# Fitting a Helical Minibinder to CutA1

The target is the CutA1 divalent ion tolerance protein from Bacillota. The binder covers a mostly polar surface on it with three parts. The first is a loop, H77 to T81, with Y79 in its middle, together with the helix end before it, R74 to A75 to R76. The second is a pair of strands carrying Y43, W45, K48 and E50. The third is a helix with D15, E16, R19 and E23. Acidic and basic side chains are interspersed, so a charge that suits one spot may clash a few residues away.

The binder is a 79-residue helical protein. In the starting model, helix 1, helix 2 and the loop between them make the contacts.

Target sequence: MAELVWVYVTCADEDEARRLARELVEERLAACANVIPGLFSTYWWEGKREEAREAALILKSTAARVEKLMAEIRARHSYSTPAILVLPVLAANPEFARWVKETVGDEA
Starting binder: VSAEDRREERRRRRYRRLKRRLQSLIRVLESADDPSRSQKRRMRDKLARIASDIRRNGFDSDEEFVRLIRRAIRLLQQL

The predicted pose of the binder on its target:
Amino acid sequence: MAELVWVYVTCADEDEARRLARELVEERLAACANVIPGLFSTYWWEGKREEAREAALILKSTAARVEKLMAEIRARHSYSTPAILVLPVLAANPEFARWVKETVGDEA
Amino acid sequence: VSAEDRREERRRRRYRRLKRRLQSLIRVLESADDPSRSQKRRMRDKLARIASDIRRNGFDSDEEFVRLIRRAIRLLQQL
């Protein structure tokens, strides 16, 4: 099975998420992207709990493109150490899976 | 295309990539709305990393990079 991936990225704000989404889809590193603004984040920083407003970026791509996709996200992201998580897609409707593969150009 | 042309082409690509990275950071700094201390630190560390890469590639005296780095520093100071 061609390996679809779901990539989750937390961004500093909606504007960053939108810019990454546009650039990565335009360059065909992802077939499509979703931006969800208004992310409430909480985490530990230097022994204290912090809170922040962020945005979520979700990218659909393939296992074949994911290394390049992650590298480009790291390079363009405003954080020195961003959260970039790759989740394998267990199953997808065949039409969508085929469209993703064709769109990112990895499939012969 | 000669070997010199290929080297110059690669140098131009590195320049454009570094500039894009720095411009992307600046756009986030311009739009930031009360970032947390850790968000500010991660952005500051990102600027330091980009500046180091600019220097490593021999672009540290480039007028455009000097201007953009100064702008990024000013924006960080305002946060």

The structures and the effects on binding are all computed, not measured: each call rests on how a structure prediction model judged the interface. Each mutant was built on the parent sequence, meaning the best design so far.

## 1. D45N and K46R

This mutant carried two substitutions in binder helix 2, D45N and K46R. Predicted affinity fell sharply, and the parent sequence stayed as it was. In the parent, the K46 side chain hydrogen-bonded to the backbone of target R74, A75 and H77 and lay against S78, Y79 and S80. D45 only grazed S80. The mutant could not be placed reliably on the target, so it offers no new contacts to read. R46 kept the positive charge, so charge alone does not explain the drop, and the two substitutions were not separated.

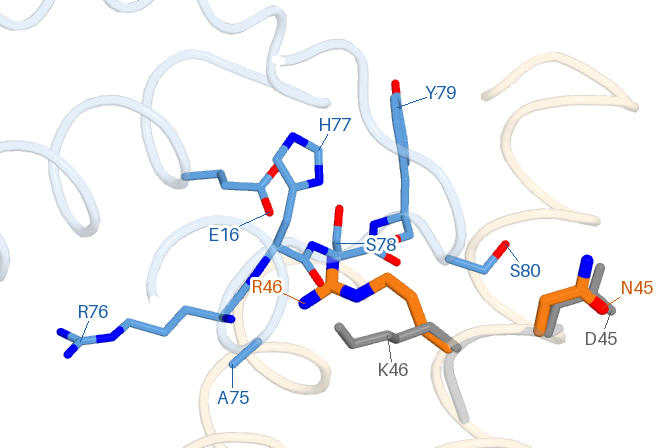
D45N and K46R laid onto the earlier design's pose, with the old side chains gray, the new ones orange and target residues including A75, H77, Y79 and S80 blue. In every panel, a dashed line is a polar contact in that particular model; the description keeps to bonds found in a majority of the models.

## 2. R21N

R21N changed one residue in binder helix 1. Computed binding went up, and N21 entered the parent sequence. R21 had rested against target A75. The N21 side chain instead hydrogen-bonded to the backbone of A75. A likely reason is that a short polar side chain gained a specific bond where the long arginine had only packing.

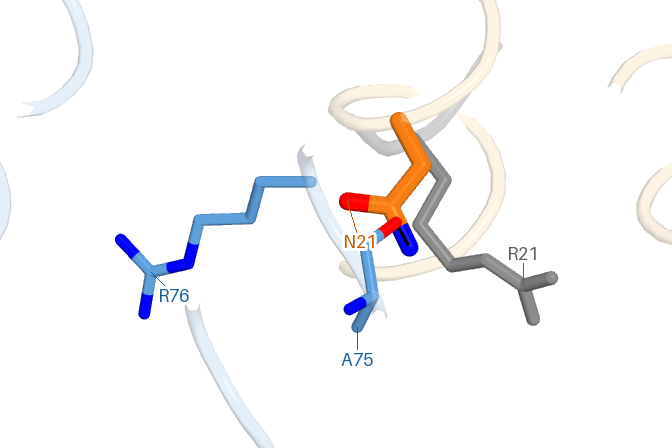
R21N in binder helix 1, near target residues A75 and R76.

## 3. R37L and Q39N

Both substitutions, R37L and Q39N, fell in the first turn of helix 2. Predicted affinity dropped by a large margin, so the parent sequence was kept. R37 had packed against target W45, while its backbone hydrogen-bonded to E50. Q39 had touched A52 and Y79 and hydrogen-bonded to Y79. No trustworthy placement remained for the mutant. N39 is shorter than Q39 and may have reached Y79 less well, but L37 changed at the same time and could be equally responsible.

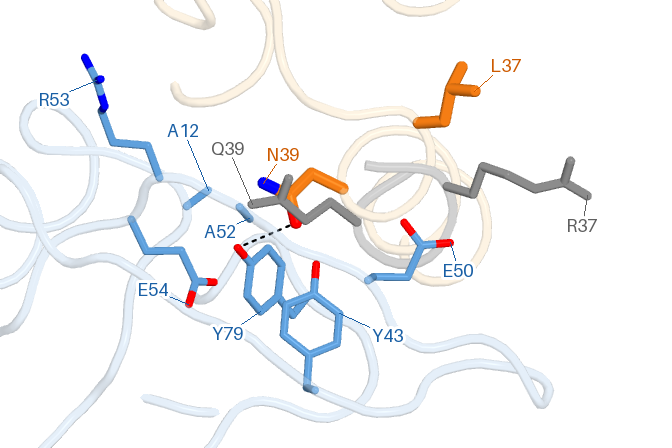
R37L and Q39N near target residues Y43, E50, A52 and Y79.

## 4. R27Y and M43L

This mutant combined R27Y in helix 1 with M43L in helix 2. Its computed binding went down, and the parent sequence was unchanged. R27 had lain against target R19 despite their like charges. Y27 kept that packing without the charge. M43 had packed on S78 and Y79, whereas L43 kept only S78. The lost contact with Y79 may have contributed, though the pair cannot be split.

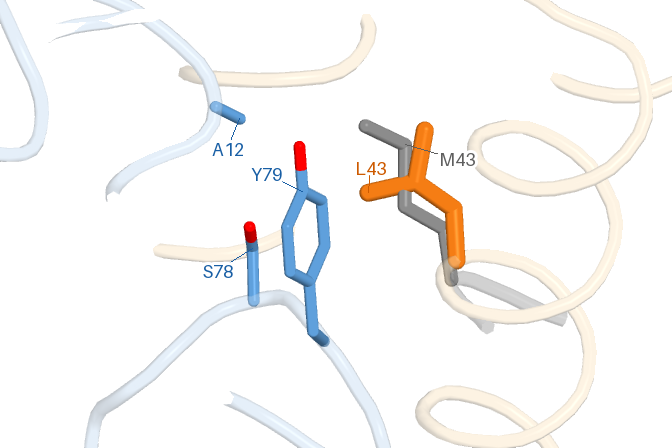
M43L in binder helix 2, near target residues A12, S78 and Y79.

## 5. R37H and R42W

Here R37H was joined by R42W, both in helix 2. The fall in predicted affinity was large, and neither substitution was carried forward. R37 had its packing on target W45 and its backbone bond to E50. R42 packed on Y79, and its backbone hydrogen-bonded to the backbone of S80. The mutant's position on the target was too uncertain to show what replaced these contacts. Charge gives no clean explanation for R37, because acidic E50 and basic K48 both lie nearby.

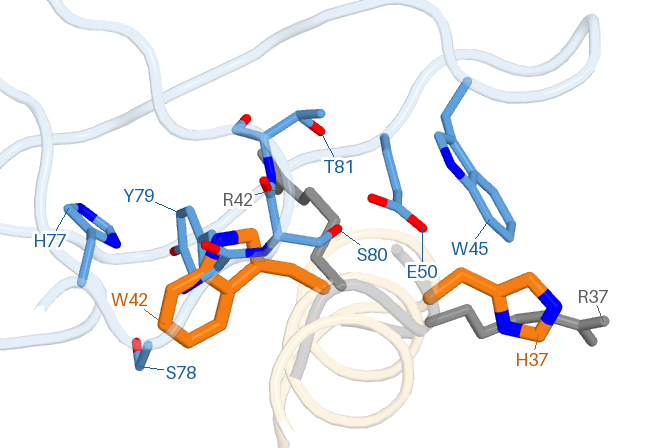
R37H and R42W laid onto the earlier design's pose, near target residues W45, E50, Y79 and S80.

## 6. S38D, R42K, D45E and K46V

Four helix 2 substitutions came together: S38D, R42K, D45E and K46V. Computed binding went down steeply, leaving the parent sequence in place. S38 had hydrogen-bonded to target Y43 and E50 through its side chain, bonded to E50 through its backbone, and packed on W45. R42 contacted Y79 and S80, K46 held the backbone of R74, A75 and H77, and D45 did little. The model gave no dependable arrangement afterward. D38 would put a negative charge beside acidic E50, a plausible source of repulsion, but four simultaneous changes prevent any firm assignment.

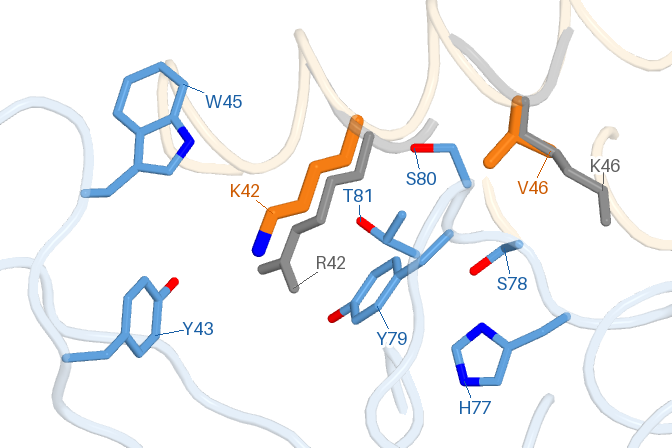
R42K and K46V laid onto the earlier design's pose, near target residues H77, S78, Y79 and S80.

## 7. Q39F and M43H

Q39F and M43H placed two aromatic rings in helix 2. Predicted affinity fell, and the parent sequence stood. F39 held no lasting contact with the target, whereas Q39 had touched A52 and Y79 and hydrogen-bonded to Y79. H43 kept the packing on S78 and Y79 and added a hydrogen bond to S78. Elsewhere, binder S31 lost its hydrogen bond to D13. Because a phenylalanine side chain cannot hydrogen-bond as glutamine does, F39 is the likelier weak point, though this remains an inference from a pair.

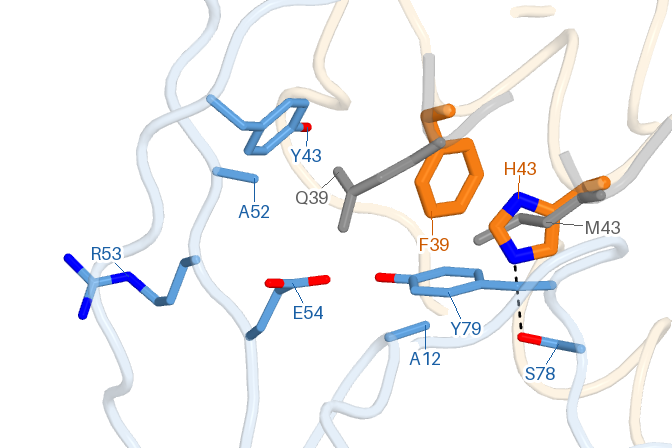
Q39F and M43H near target residues A52, S78 and Y79.

## 8. N21V and R27E

In helix 1, this mutant paired N21V with R27E. Computed binding went down by a large amount, and N21 and R27 were retained. N21 had bonded to the backbone of target A75, and R27 sat against like-charged R19. The model could no longer place the binder with confidence. Valine's side chain cannot form the hydrogen bond that N21 made, which may have mattered. E27 should have suited R19 on charge, but any such benefit did not rescue the pair.

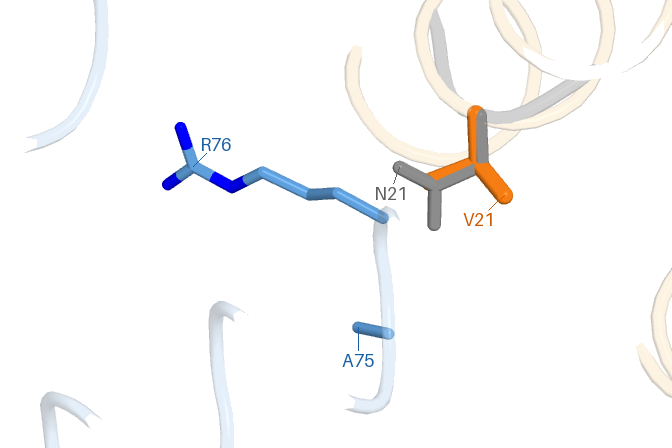
N21V laid onto the earlier design's pose, near target residues A75 and R76.

## 9. S24N, S31R, R49Q and I50L

Four substitutions were made at once: S24N and S31R in helix 1, and R49Q and I50L in helix 2. Predicted affinity rose, and all four joined the parent sequence. N24 packed on target R19, which S24 had hardly met. R31 exchanged a hydrogen bond to D13 for packing and a salt bridge with D15. Q49 kept its packing on S80 but lost the bond to that residue's backbone, while the backbone of R42 gained a hydrogen bond to S80. Residue 50 held no steady contact before or after. The contacts do not show how the gain was shared.

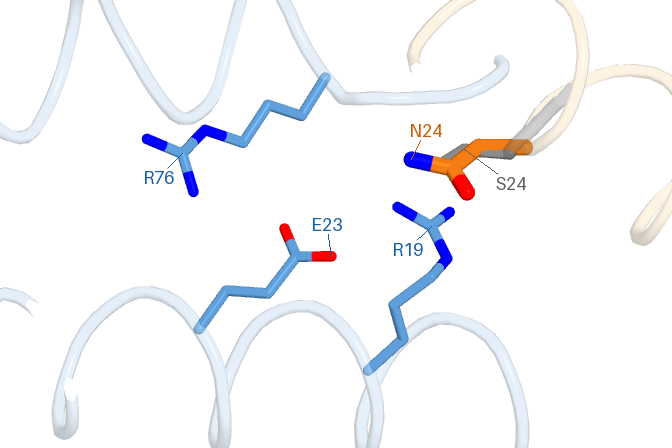
S24N in binder helix 1, near target residues R19, E23 and R76.

## 10. L75A

L75A was a single substitution in binder helix 3. Computed binding held about level, and the parent sequence kept L75. Neither side chain made steady contact with the target, so a small effect on the interface is unsurprising.

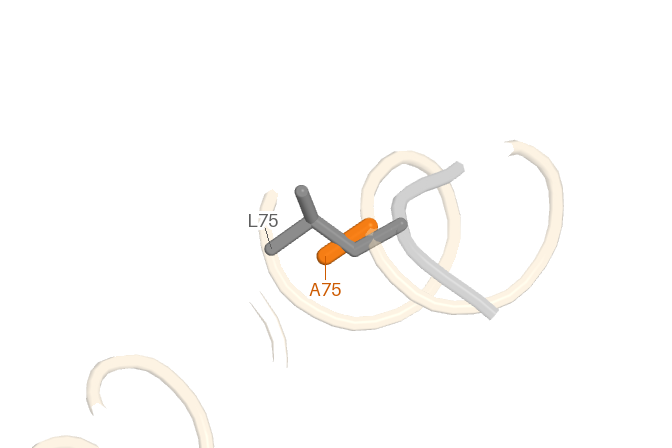
L75A in binder helix 3, with no target residue close enough to be drawn.

## 11. K46N

K46N altered helix 2 alone. Predicted affinity fell far below that of the parent sequence, which kept K46. N46 still hydrogen-bonded to the target backbone, but at H77 and S78 rather than at R74, A75 and H77. It also kept the packing on S78, Y79 and S80. Nearby, M43 lost its contact with Y79, Q49 lost S80, and R37 no longer sat close to K48. The shorter asparagine probably could not reach as far as lysine.

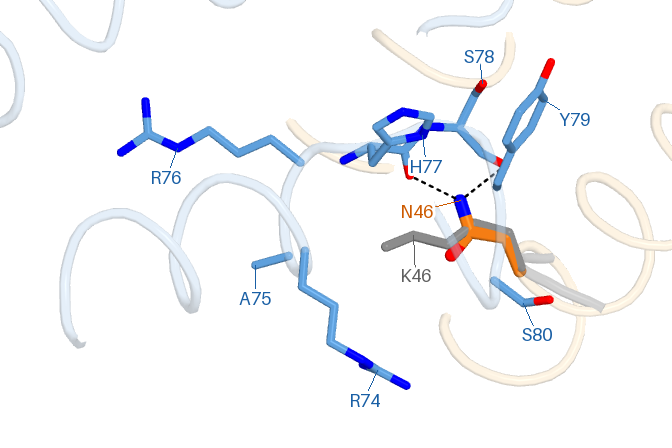
K46N near target residues R74, A75, H77, S78 and Y79.

## 12. R31G

R31G removed a whole side chain from the end of helix 1. Computed binding was essentially unchanged, and the parent sequence kept R31. The arginine's packing and salt bridge with target D15 vanished, and G31 had no steady contact. The salt bridge therefore seems to have added little to the predicted binding.

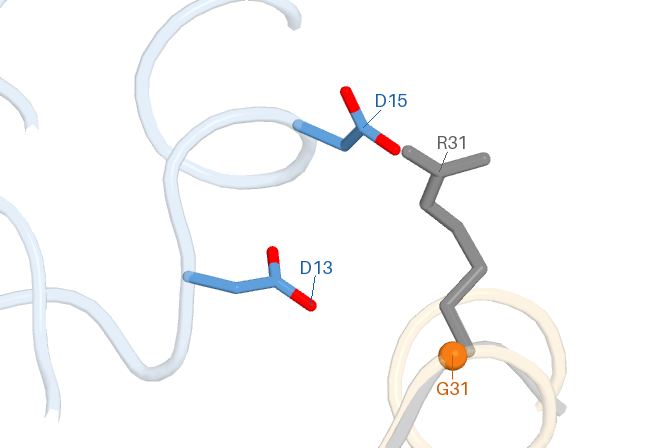
R31G near target residues D13 and D15.

## 13. Y15F and S36A

Y15F in helix 1 was combined with S36A in the loop between helices 1 and 2. Predicted affinity rose, and both substitutions entered the parent sequence. Residue 15 made no steady target contact in either form. S36 had hydrogen-bonded to target Y43 and E50, while A36 simply packed on E50. Binder D33 also lost a backbone hydrogen bond and a salt bridge to R53. On contacts alone one would expect a loss, so they do not explain the gain, and neither substitution can claim it.

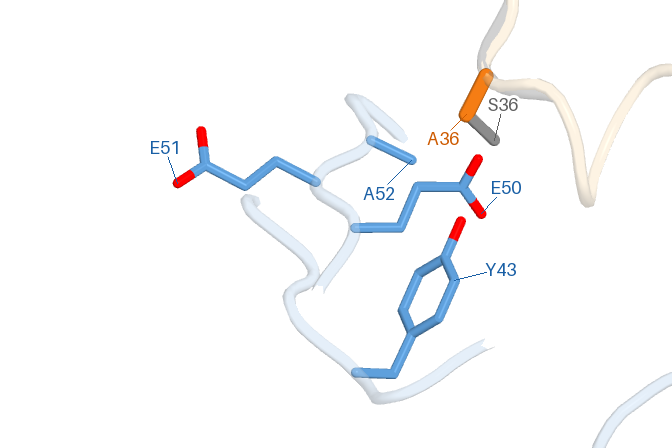
S36A in the binder loop, near target residues Y43, E50, E51 and A52.

## 14. L25Q

L25Q was a lone substitution in helix 1. Computed binding went down sharply, and L25 was kept. L25 had packed on target S78, but Q25 found no steady contact, and M43 lost its own packing on S78. The polar glutamine was probably a poor replacement for a hydrophobic side chain here.

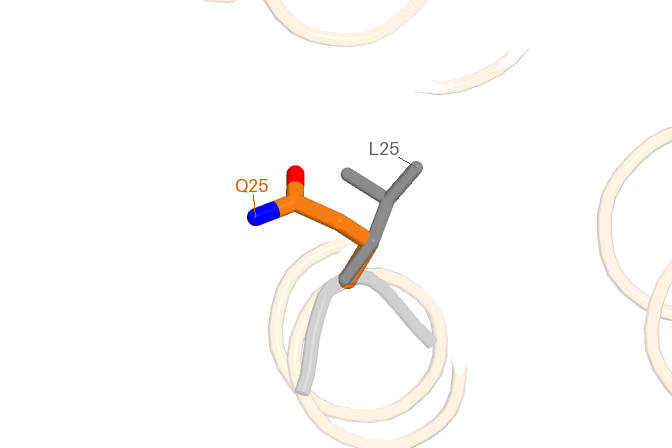
L25Q with the old binder laid onto the new pose, and no target residue close enough to be drawn.

## 15. N21R and R42M

N21R returned the starting residue to helix 1, alongside R42M in helix 2. Predicted affinity fell heavily, so the parent sequence was retained. N21 had held the backbone of target A75. R42 had packed on Y79 and bonded backbone to backbone with S80. No reliable placement emerged. Losing the N21 bond fits the drop, but the share due to M42 is unknown.

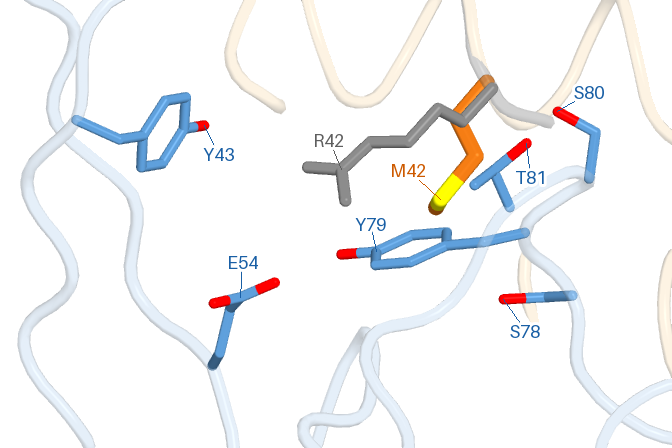
R42M laid onto the earlier design's pose, near target residues Y43, Y79 and S80.

## 16. N21Q

N21Q changed only the length of an amide side chain in helix 1. Computed binding dropped greatly, and N21 stayed. Glutamine can hydrogen-bond as asparagine does, yet the binder could not be placed confidently. The extra length may be what this spot near target A75 does not tolerate.

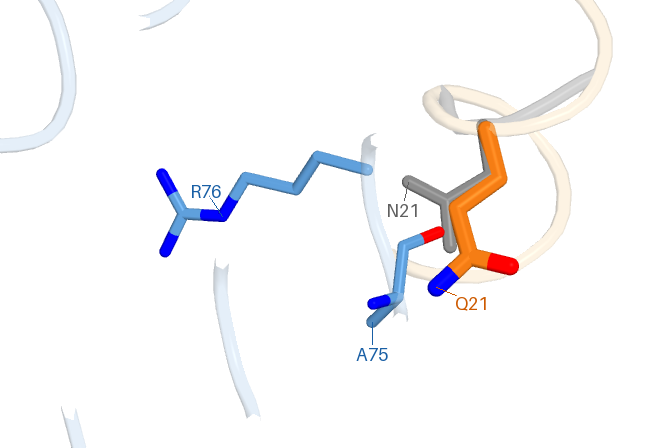
N21Q laid onto the earlier design's pose, near target residues A75 and R76.

## The final design

The best design overall was mutant 13, with a predicted affinity far above that of the starting binder. It carries Y15F, R21N, S24N, S31R, S36A, R49Q and I50L.

Final binder: VSAEDRREERRRRRFRRLKRNLQNLIRVLERADDPARSQKRRMRDKLAQLASDIRRNGFDSDEEFVRLIRRAIRLLQQL

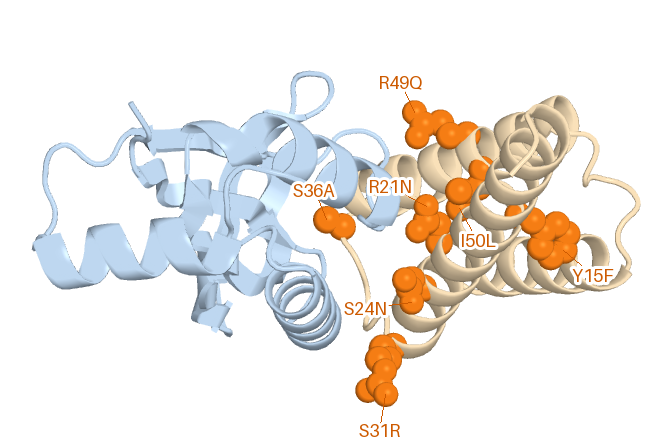
The whole final complex, with the target pale blue, the binder pale orange, and the side chains that differ from the start shown as orange spheres.

## What this target wants from a binder

The predictions favor a compact set of contacts centered on the target's 77 to 80 loop. At binder position 46 they favor lysine, which reaches the backbone of R74, A75 and H77. Asparagine alone was much worse, and arginine and valine failed in company. At position 21 they favor asparagine: glutamine alone failed badly, arginine was inferior, and valine failed within a pair. At position 25 they favor a hydrophobic leucine against S78 over polar glutamine.

Evidence elsewhere is less direct, because the substitutions came in groups. It leans toward keeping Q39 and M43 around Y79, R42 beside Y79 and S80, and R37 and S38 along W45 and E50. An added acid near E50 looks risky. By contrast, position 31 tolerated losing its charge, and position 75 tolerated a smaller side chain. The predictions thus favor protecting the well-fitted side chains around the loop, and not judging a substitution by its number of contacts alone.